Interviewer: The target is a GGDEF domain-containing protein from a Gammaproteobacteria bacterium, possibly just one domain of it.

Its sequence is: MIRPAVARNRIGPLLDQLIIQLNGEGSATQAAWFRRIRRSLDSAHDDFEVLIPIQALSTTQAVGFCFSEDADVLINRILEKAAELAAEFEFDQSSERLKH

The starting design, an 89-residue minibinder, is: SEEEEEAKRFAKALELFIDEILYAIEQLSERVDDERIIKLAKQAYKIFEKLKKLVAAADDKEKAKRYYKIIKKQVKKFNKKVKKIRKNR

Computed backbone of the complex, before any changes:
């Protein structure tokens, strides 16, 4: 079970930092992509809704952007934390299955 | 029932996840001028549109869990194929 506050605390500050970095580089379209995800994270009310921004991050590498080296460092940190949160969700779902 | 309502909430979240995937595929198609990637994007778009309809009809939690796994697998496959083509120049 992923509590929205936990996800916001683990990923939110890094997304904010990335958005600042991207705007400073003049990469407004890239920043807008992550700002949209940041809004989704802030709007999530439960563990199912918080899964949406967490998993949306997994599509980042396929979107066709070319990220700077500095942005890539932040992105990789964010993706690592997103993967950890997704794994927690998946573990909770498996535990429910064993509860018969 | 509470279990049925939970299944519907999960299915709705999966629909929205698929919307994120469809949006990403659209963005890829707009940014990349490679016929191989455009073809993959068109194929993937159709797959995820079909999956969205199936997920919308999910009425139990086990069905929703199965769709979640399928969606993740298809995203991984798509990402891998796109990455391979973009590396091969």
């Amino acid at each position: 079970m992923i509590r929205p506050a936990v996800a916001r605390n683990r990923i939110g500050p890094l997304l904010d930092q990335l958005i600042i970095q991207l705007n400073g580089e003049g990469s407004a379209t890239q920043a807008a992509w992550f700002r949209r995800i940041r809004r989704s994270l802030d709007s999530a009310h439960d563990d199912f809704e918080v899964l949406i921004p967490i998993q949306a991050l997994s599509t980042t590498q396929a979107v066709g952007f070319c990220f700077s080296e500095d942005a890539d460092v932040l992105i990789n940190r964010i993706l690592e934390k997103a993967a950890e949160l997704a794994a927690e969700f998946e573990f909770d779902q498996s535990s429910e299955r064993l509860k018969h | 029932s509470e279990e049925e309502e939970e299944a519907k909430r999960f299915a709705k979240a999966l629909e929205l996840f698929i919307d994120e995937i469809l949006y990403a595929i659209e963005q890829l198609s707009e940014r990349v001028d490679d016929e191989r990637i455009i073809k993959l994007a068109k194929q993937a778009y159709k797959i995820f549109e079909k999956l969205k309809k199936l997920v919308a009809a999910a009425d139990d939690k086990e069905k929703a869990k199965r769709y979640y796994k399928i969606i993740k697998k298809q995203v991984k496959k798509f990402n891998k194929k796109v990455k391979k083509i973009r590396k091969n120049r």

Where do they meet?

Designer: At a mostly helical site mixing hydrophobic and charged side chains, which the binder faces with its first and third helices. Every structure and outcome here is computed, and none is measured.

Interviewer: In the binder, Phe10 on helix 1 rests against target Phe48 and Phe89, and Lys61 on helix 3 pairs with target Glu96. Does F10N/K61Q make a better binder?

Designer: No, a far worse one is predicted, with no reliable pose. Losing the aromatic ring, the salt bridge or both could be responsible.

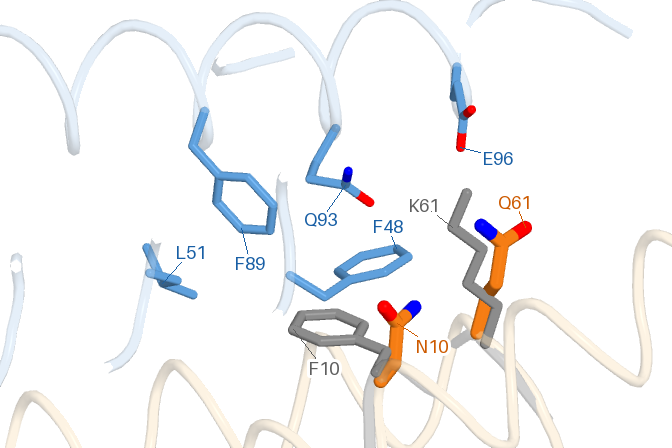
F10N/K61Q laid onto the earlier pose near target Phe48, Phe89 and Glu96, with old side chains gray, new ones orange and target residues blue. Throughout, dashed lines are the polar contacts of just the one model drawn; only those that persist from model to model count as bonds in the text.

Interviewer: F10I/E20D changes that ring and binder Glu20, which bridges to target Arg36 and touches Ala56. Does this variant lose or gain affinity?

Designer: It loses a great deal of predicted affinity, and its placement is uncertain. Keeping hydrophobicity and charge is apparently insufficient when shape and reach change.

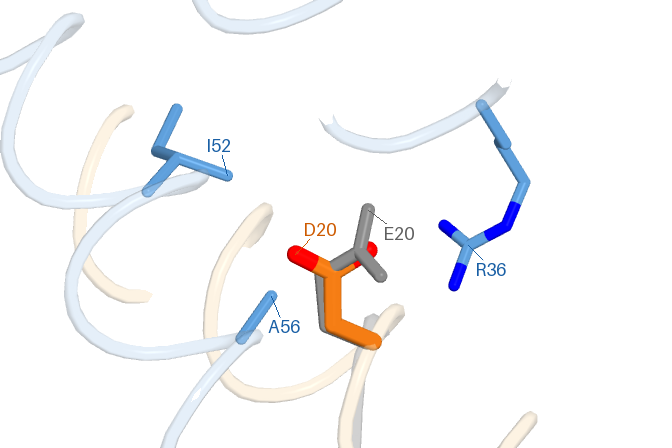
E20D laid onto the earlier pose, beside target Arg36, Ile52 and Ala56.

Interviewer: Binder Arg9 pairs with target Asp46 and leans on Phe48. Would R9W/E20D be a step backward?

Designer: Yes, predicted binding worsens sharply, again without a dependable pose. Both mutations alter residues that form salt bridges, so either could be at fault.

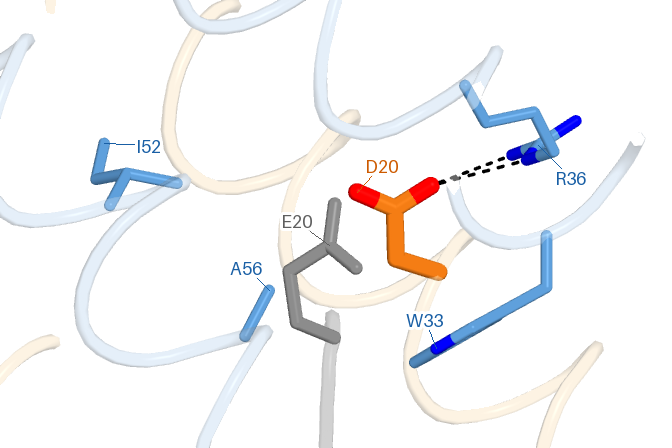
E20D with target Trp33, Arg36, Ile52 and Ala56.

Interviewer: On binder helix 3, Lys65 hydrogen-bonds to the backbone of target Gln93 near Arg97, and Val75 grazes target Ser58. Will the target be bound less tightly after K65F/V75F?

Designer: No, more tightly in the prediction, and this becomes the incumbent, the design that mutations now build on. Binder Phe65 lies against target Glu90 and Gln93, while Phe75 reaches target Thr59 and Ala62. Added packing and relief of charge repulsion may both help.

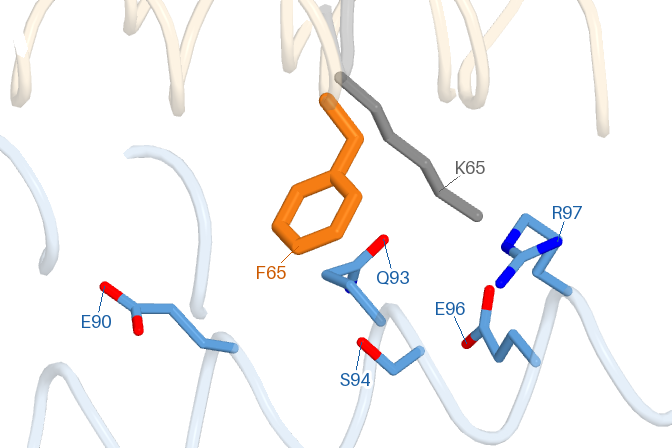
K65F with target Glu90, Gln93 and Arg97.

Interviewer: Binder Ala13, a turn from Phe10, touches target Phe48 and Ile52. Does F10H/A13S improve on the incumbent?

Designer: No, it is predicted to be worse. His10 hydrogen-bonds to target Asp46 but leaves Phe89, and Ser13 only brushes target Glu49 and Ile52. Polar groups probably suit this hydrophobic patch poorly.

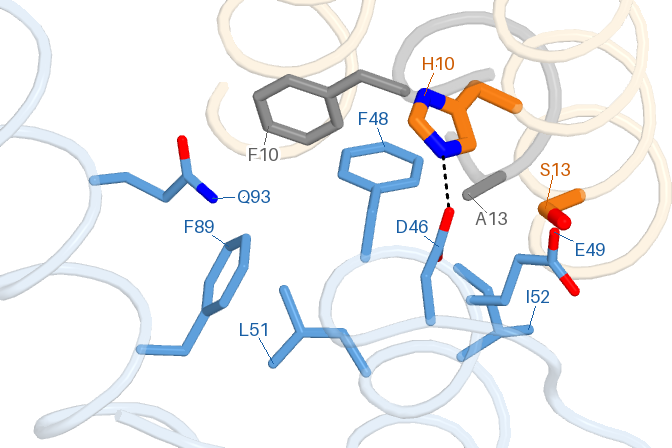
F10H/A13S with target Asp46, Phe48, Ile52 and Phe89.

Interviewer: Binder Leu16 contacts target Ile52, and Phe17 contacts target Gln55. Is affinity lost or gained with L16F/F17Y?

Designer: Predicted affinity is lost. Both larger residues keep their partners, although binder Glu6 leaves target Phe48. The contacts offer no clear explanation.

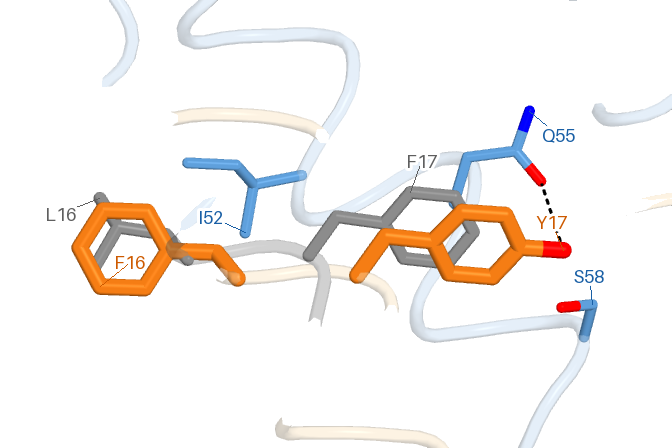
L16F/F17Y with target Ile52, Gln55 and Ser58.

Interviewer: F10Y/E20Q alters the ring on target Phe48 and Phe89 and the acid paired with target Arg36. Would that set the binder back?

Designer: Yes, modelled binding worsens greatly. Tyr10 trades target Phe89 for a hydrogen bond to Asp46. Gln20 touches target Trp33, Ala56 and Thr59 but, being neutral, forms no salt bridge. Both losses plausibly matter.

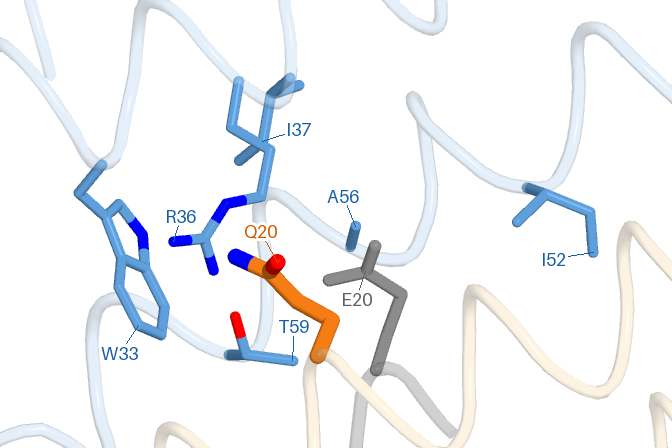
E20Q with target Trp33, Arg36, Ala56 and Thr59.

Interviewer: Binder Leu28 sits against target Ala62 and Val63, and Lys61 pairs with target Glu96. Will the hold be looser after L28F/K61E?

Designer: Yes, it is expected to loosen. Phe28 keeps only target Val63, and Glu61 puts a negative charge beside target Glu96. Turning attraction into repulsion is a likely contributor.

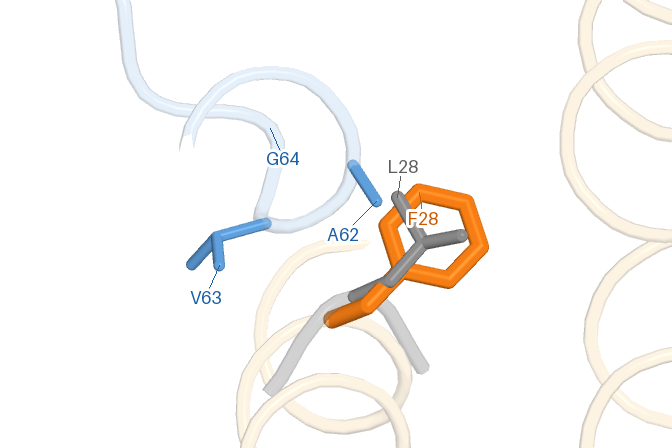
L28F with target Ala62, Val63 and Gly64.

Interviewer: F10Y/R86Q changes binder Phe10 along with Arg86, which just reaches target Gly64. Is that a better binder?

Designer: No, a much worse one, as computed. Tyr10 again takes up target Asp46 and abandons Phe89, while Gln86 has no lasting contact. Binder Phe75 also leaves target Ala62, suggesting a wider disturbance.

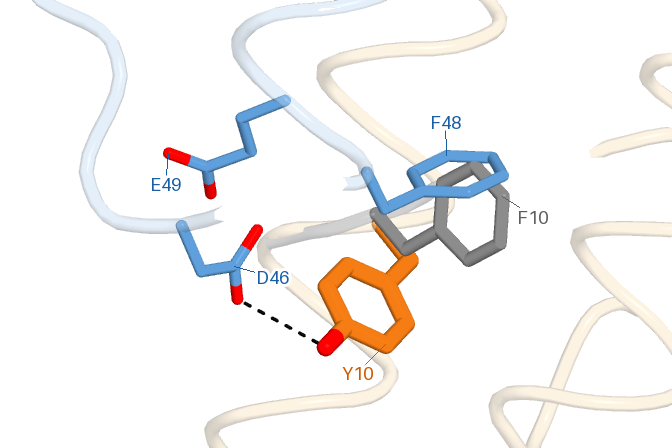
F10Y near target Asp46, Phe48 and Glu49, with the old binder laid onto the new pose.

Interviewer: Binder Glu20 and Lys72 form salt bridges with target Arg36 and Glu90, respectively. Does E20F/K72E lose or gain affinity?

Designer: It loses heavily in the prediction. Phe20 contacts target Arg36, Ile37, Ile52 and Ala56, but both bridges vanish and Glu72 faces the like charge of target Glu90. The extra packing seemingly cannot compensate.

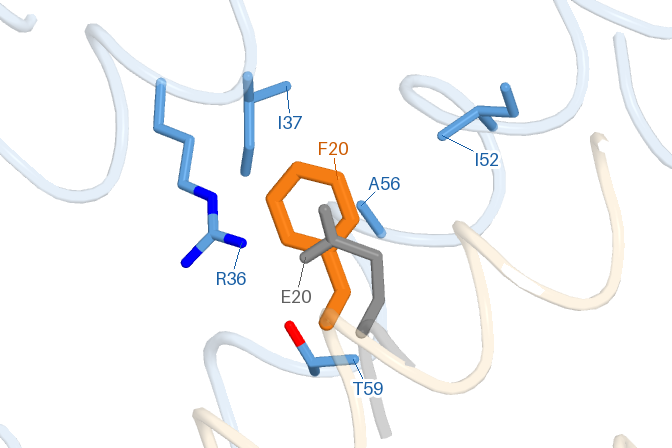
E20F with target Arg36, Ile37, Ile52 and Ala56.

Interviewer: In the incumbent, Arg9 pairs with target Asp46 and Ala24 touches target Thr59. Would R9Q/A24I be a step backward?

Designer: Yes, a large predicted one. Gln9 hardly reaches the target. Ile24 adds target Trp33, but binder contacts with target Ile52, Ala62 and Val63 are lost elsewhere. The missing bridge may hurt, or the added bulk may wedge the surfaces apart.

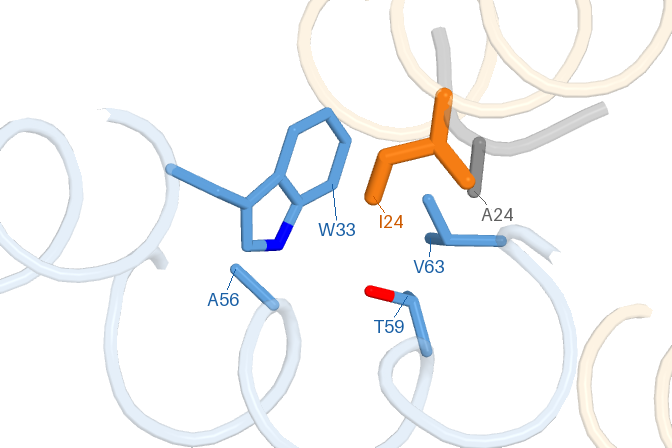
A24I with target Trp33, Thr59 and Val63.

Interviewer: F10I/A24L replaces the ring on target Phe48 and Phe89 and the methyl on target Thr59. Will binding be less tight?

Designer: Yes, far less tight by prediction. No trustworthy pose emerges, so contacts cannot tell us which mutation matters more.

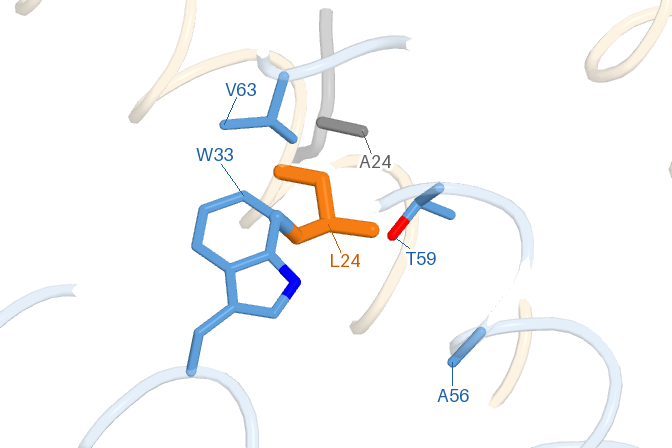
A24L with target Trp33, Ala56, Thr59 and Val63.

Interviewer: R9Q/E20D changes the binder's partners for target Asp46 and Arg36. Does it make a better binder?

Designer: No, the modelled binder is worse. Asp20 retains the bridge to target Arg36, while Gln9 rests on target Phe48 without bridging to Asp46. The lost charge may be the cost, though the shorter acid could contribute.

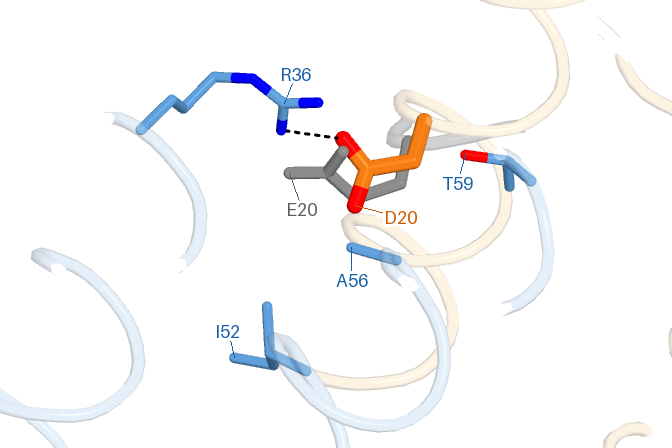
E20D with target Arg36, Ala56 and Thr59.

Interviewer: What about F10Y alone, at the ring touching target Phe48 and Phe89? Does affinity fall or rise?

Designer: Predicted affinity falls. Tyr10 keeps target Phe48 and hydrogen-bonds to Asp46, but loses Phe89, and other helix 1 contacts rearrange. I infer that the hydroxyl draws the ring out of its hydrophobic seat, so a new hydrogen bond need not be a net gain.

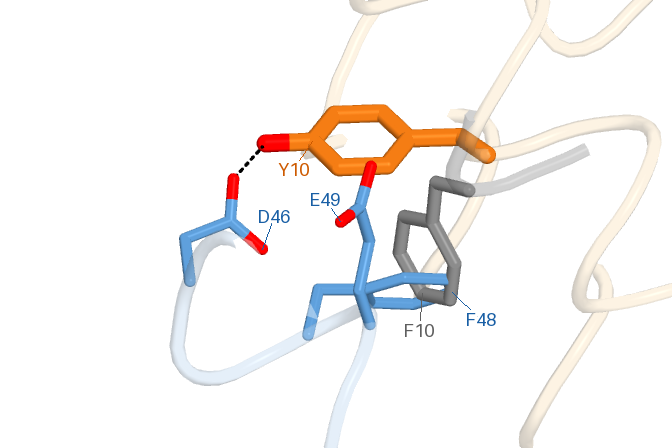
F10Y beside target Asp46, Phe48 and Glu49, with the old binder laid onto the new pose.

Interviewer: Binder Ala13 touches target Phe48 and Ile52, and Leu28 touches target Ala62 and Val63. Would A13M/L28A be a step backward?

Designer: No, a predicted step forward, and both mutations join the incumbent. Met13 reaches target Phe48, Leu51 and Phe89, while Ala28 keeps target Val63. Binder Arg86 gains a hydrogen bond to the backbone of target Gln61. Flexible methionine may fill the hydrophobic patch and alanine may allow closer seating, but their effects are not separated.

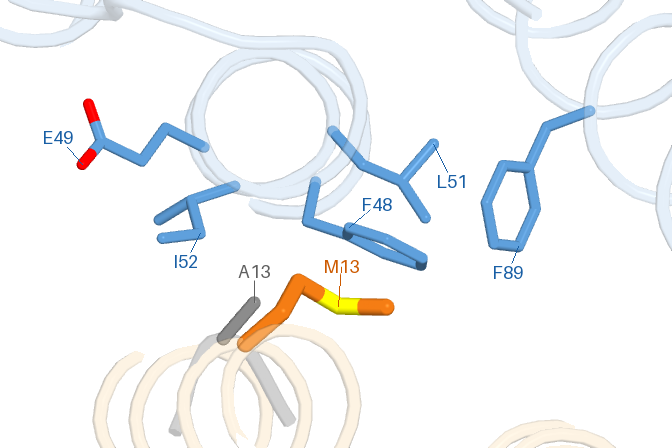
A13M with target Phe48, Leu51, Ile52 and Phe89.

Interviewer: Binder Arg31 lies against the target's Phe65, in a loop. Will the target be held less tightly after R31Y?

Designer: Yes, less tightly, as modelled. Tyr31 touches target Gly64 as well as Phe65, so the contacts do not explain the decline.

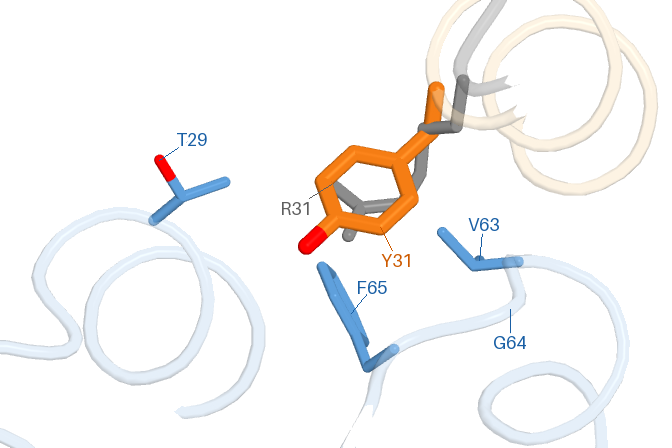
R31Y with target Val63, Gly64 and Phe65.

Interviewer: Binder Glu6 sits near the like charge of target Glu96, and Leu16 rests on target Ile52. Does E6R/L16G improve the binder?

Designer: No, it is predicted to worsen it. Arg6 skims target Asp46, and Gly16 has no consistent contact. Binder Arg9 pairs with target Glu49, and binder Phe10 leaves target Phe89 and Gln93, which suggests an unfavorable shift of helix 1.

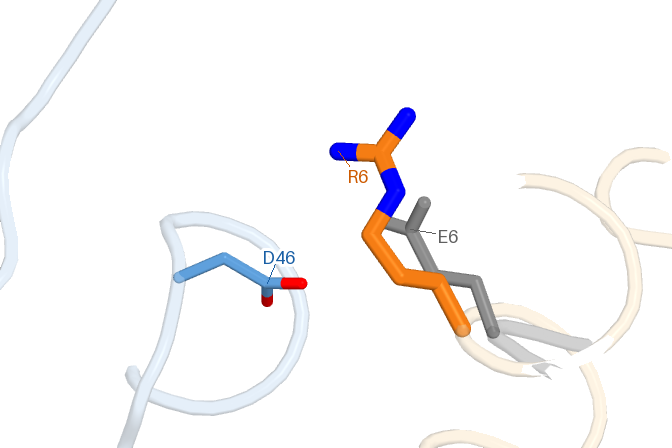
E6R near target Asp46, with the old binder laid onto the new pose.

Interviewer: L16G alone removes the side chain resting on target Ile52. Does this variant lose or gain affinity?

Designer: It gains predicted affinity and becomes the incumbent, which points to E6R as the liability in that pair. Gly16 scarcely touches target Ile52, so the contacts leave the gain unexplained. Perhaps less bulk lets neighboring residues settle, even though glycine usually destabilizes helices.

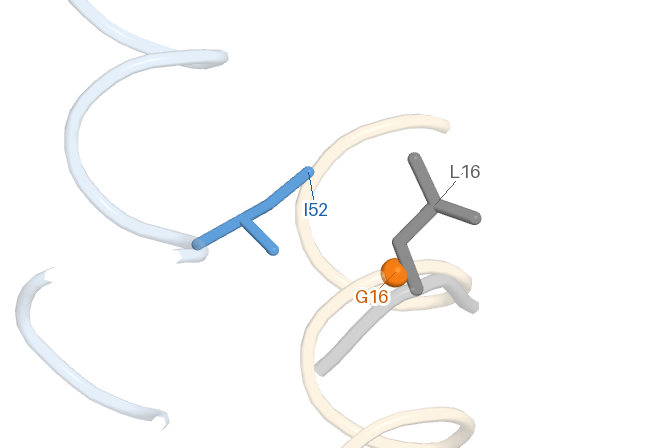
L16G with target Ile52.

Interviewer: Binder Arg31 now contacts target Val63 and Phe65. Would R31V be a step backward?

Designer: No, the prediction is more like standing still, and the incumbent stays. Val31 only brushes target Val63, Gly64 and Phe65, while binder Gln27 picks up target Trp33. The arginine's packing appears dispensable.

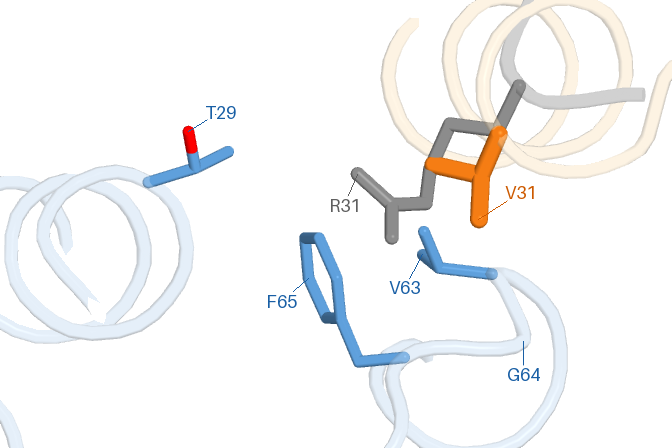
R31V with target Val63, Gly64 and Phe65.

Interviewer: Which design is best overall?

Designer: The one carrying A13M/L16G/L28A/K65F/V75F. It is predicted to bind far better than the start, with a confidently modelled interface.

Its sequence is: SEEEEEAKRFAKMLEGFIDEILYAIEQASERVDDERIIKLAKQAYKIFEKLKKLVAAADDKEKAFRYYKIIKKQFKKFNKKVKKIRKNR

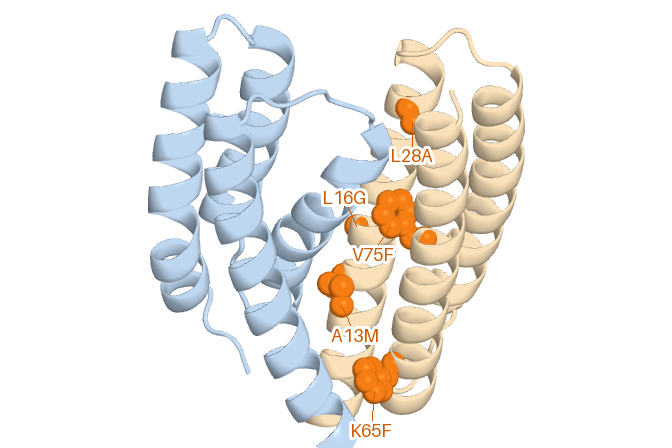
The whole final complex, with the target pale blue, the binder pale orange and side chains that differ from the start as orange spheres.

Interviewer: What does this target want from a binder?

Designer: The predictions favor hydrophobic cover for target Phe48, Leu51, Ile52 and Phe89, supplied by binder Phe10 and Met13. On helix 3 they favor phenylalanines at 65 and 75, judged as a pair. They also favor keeping binder Arg9, Glu20 and Lys72 opposite target Asp46, Arg36 and Glu90, though none of those is mutated alone. Binder Tyr23, Tyr68 and Asn79 add packing and, for the latter two, hydrogen bonds, but their importance is untested.

Elsewhere on helix 1, the favored designs have small residues: glycine at 16 and, less certainly, alanine at 24 and 28. Binder position 31 accepts arginine or valine, while tyrosine does worse. The predictions argue against arginine at binder position 6, acids facing target Glu90 or Glu96, and polar replacements for binder Phe10, even those that gain a hydrogen bond.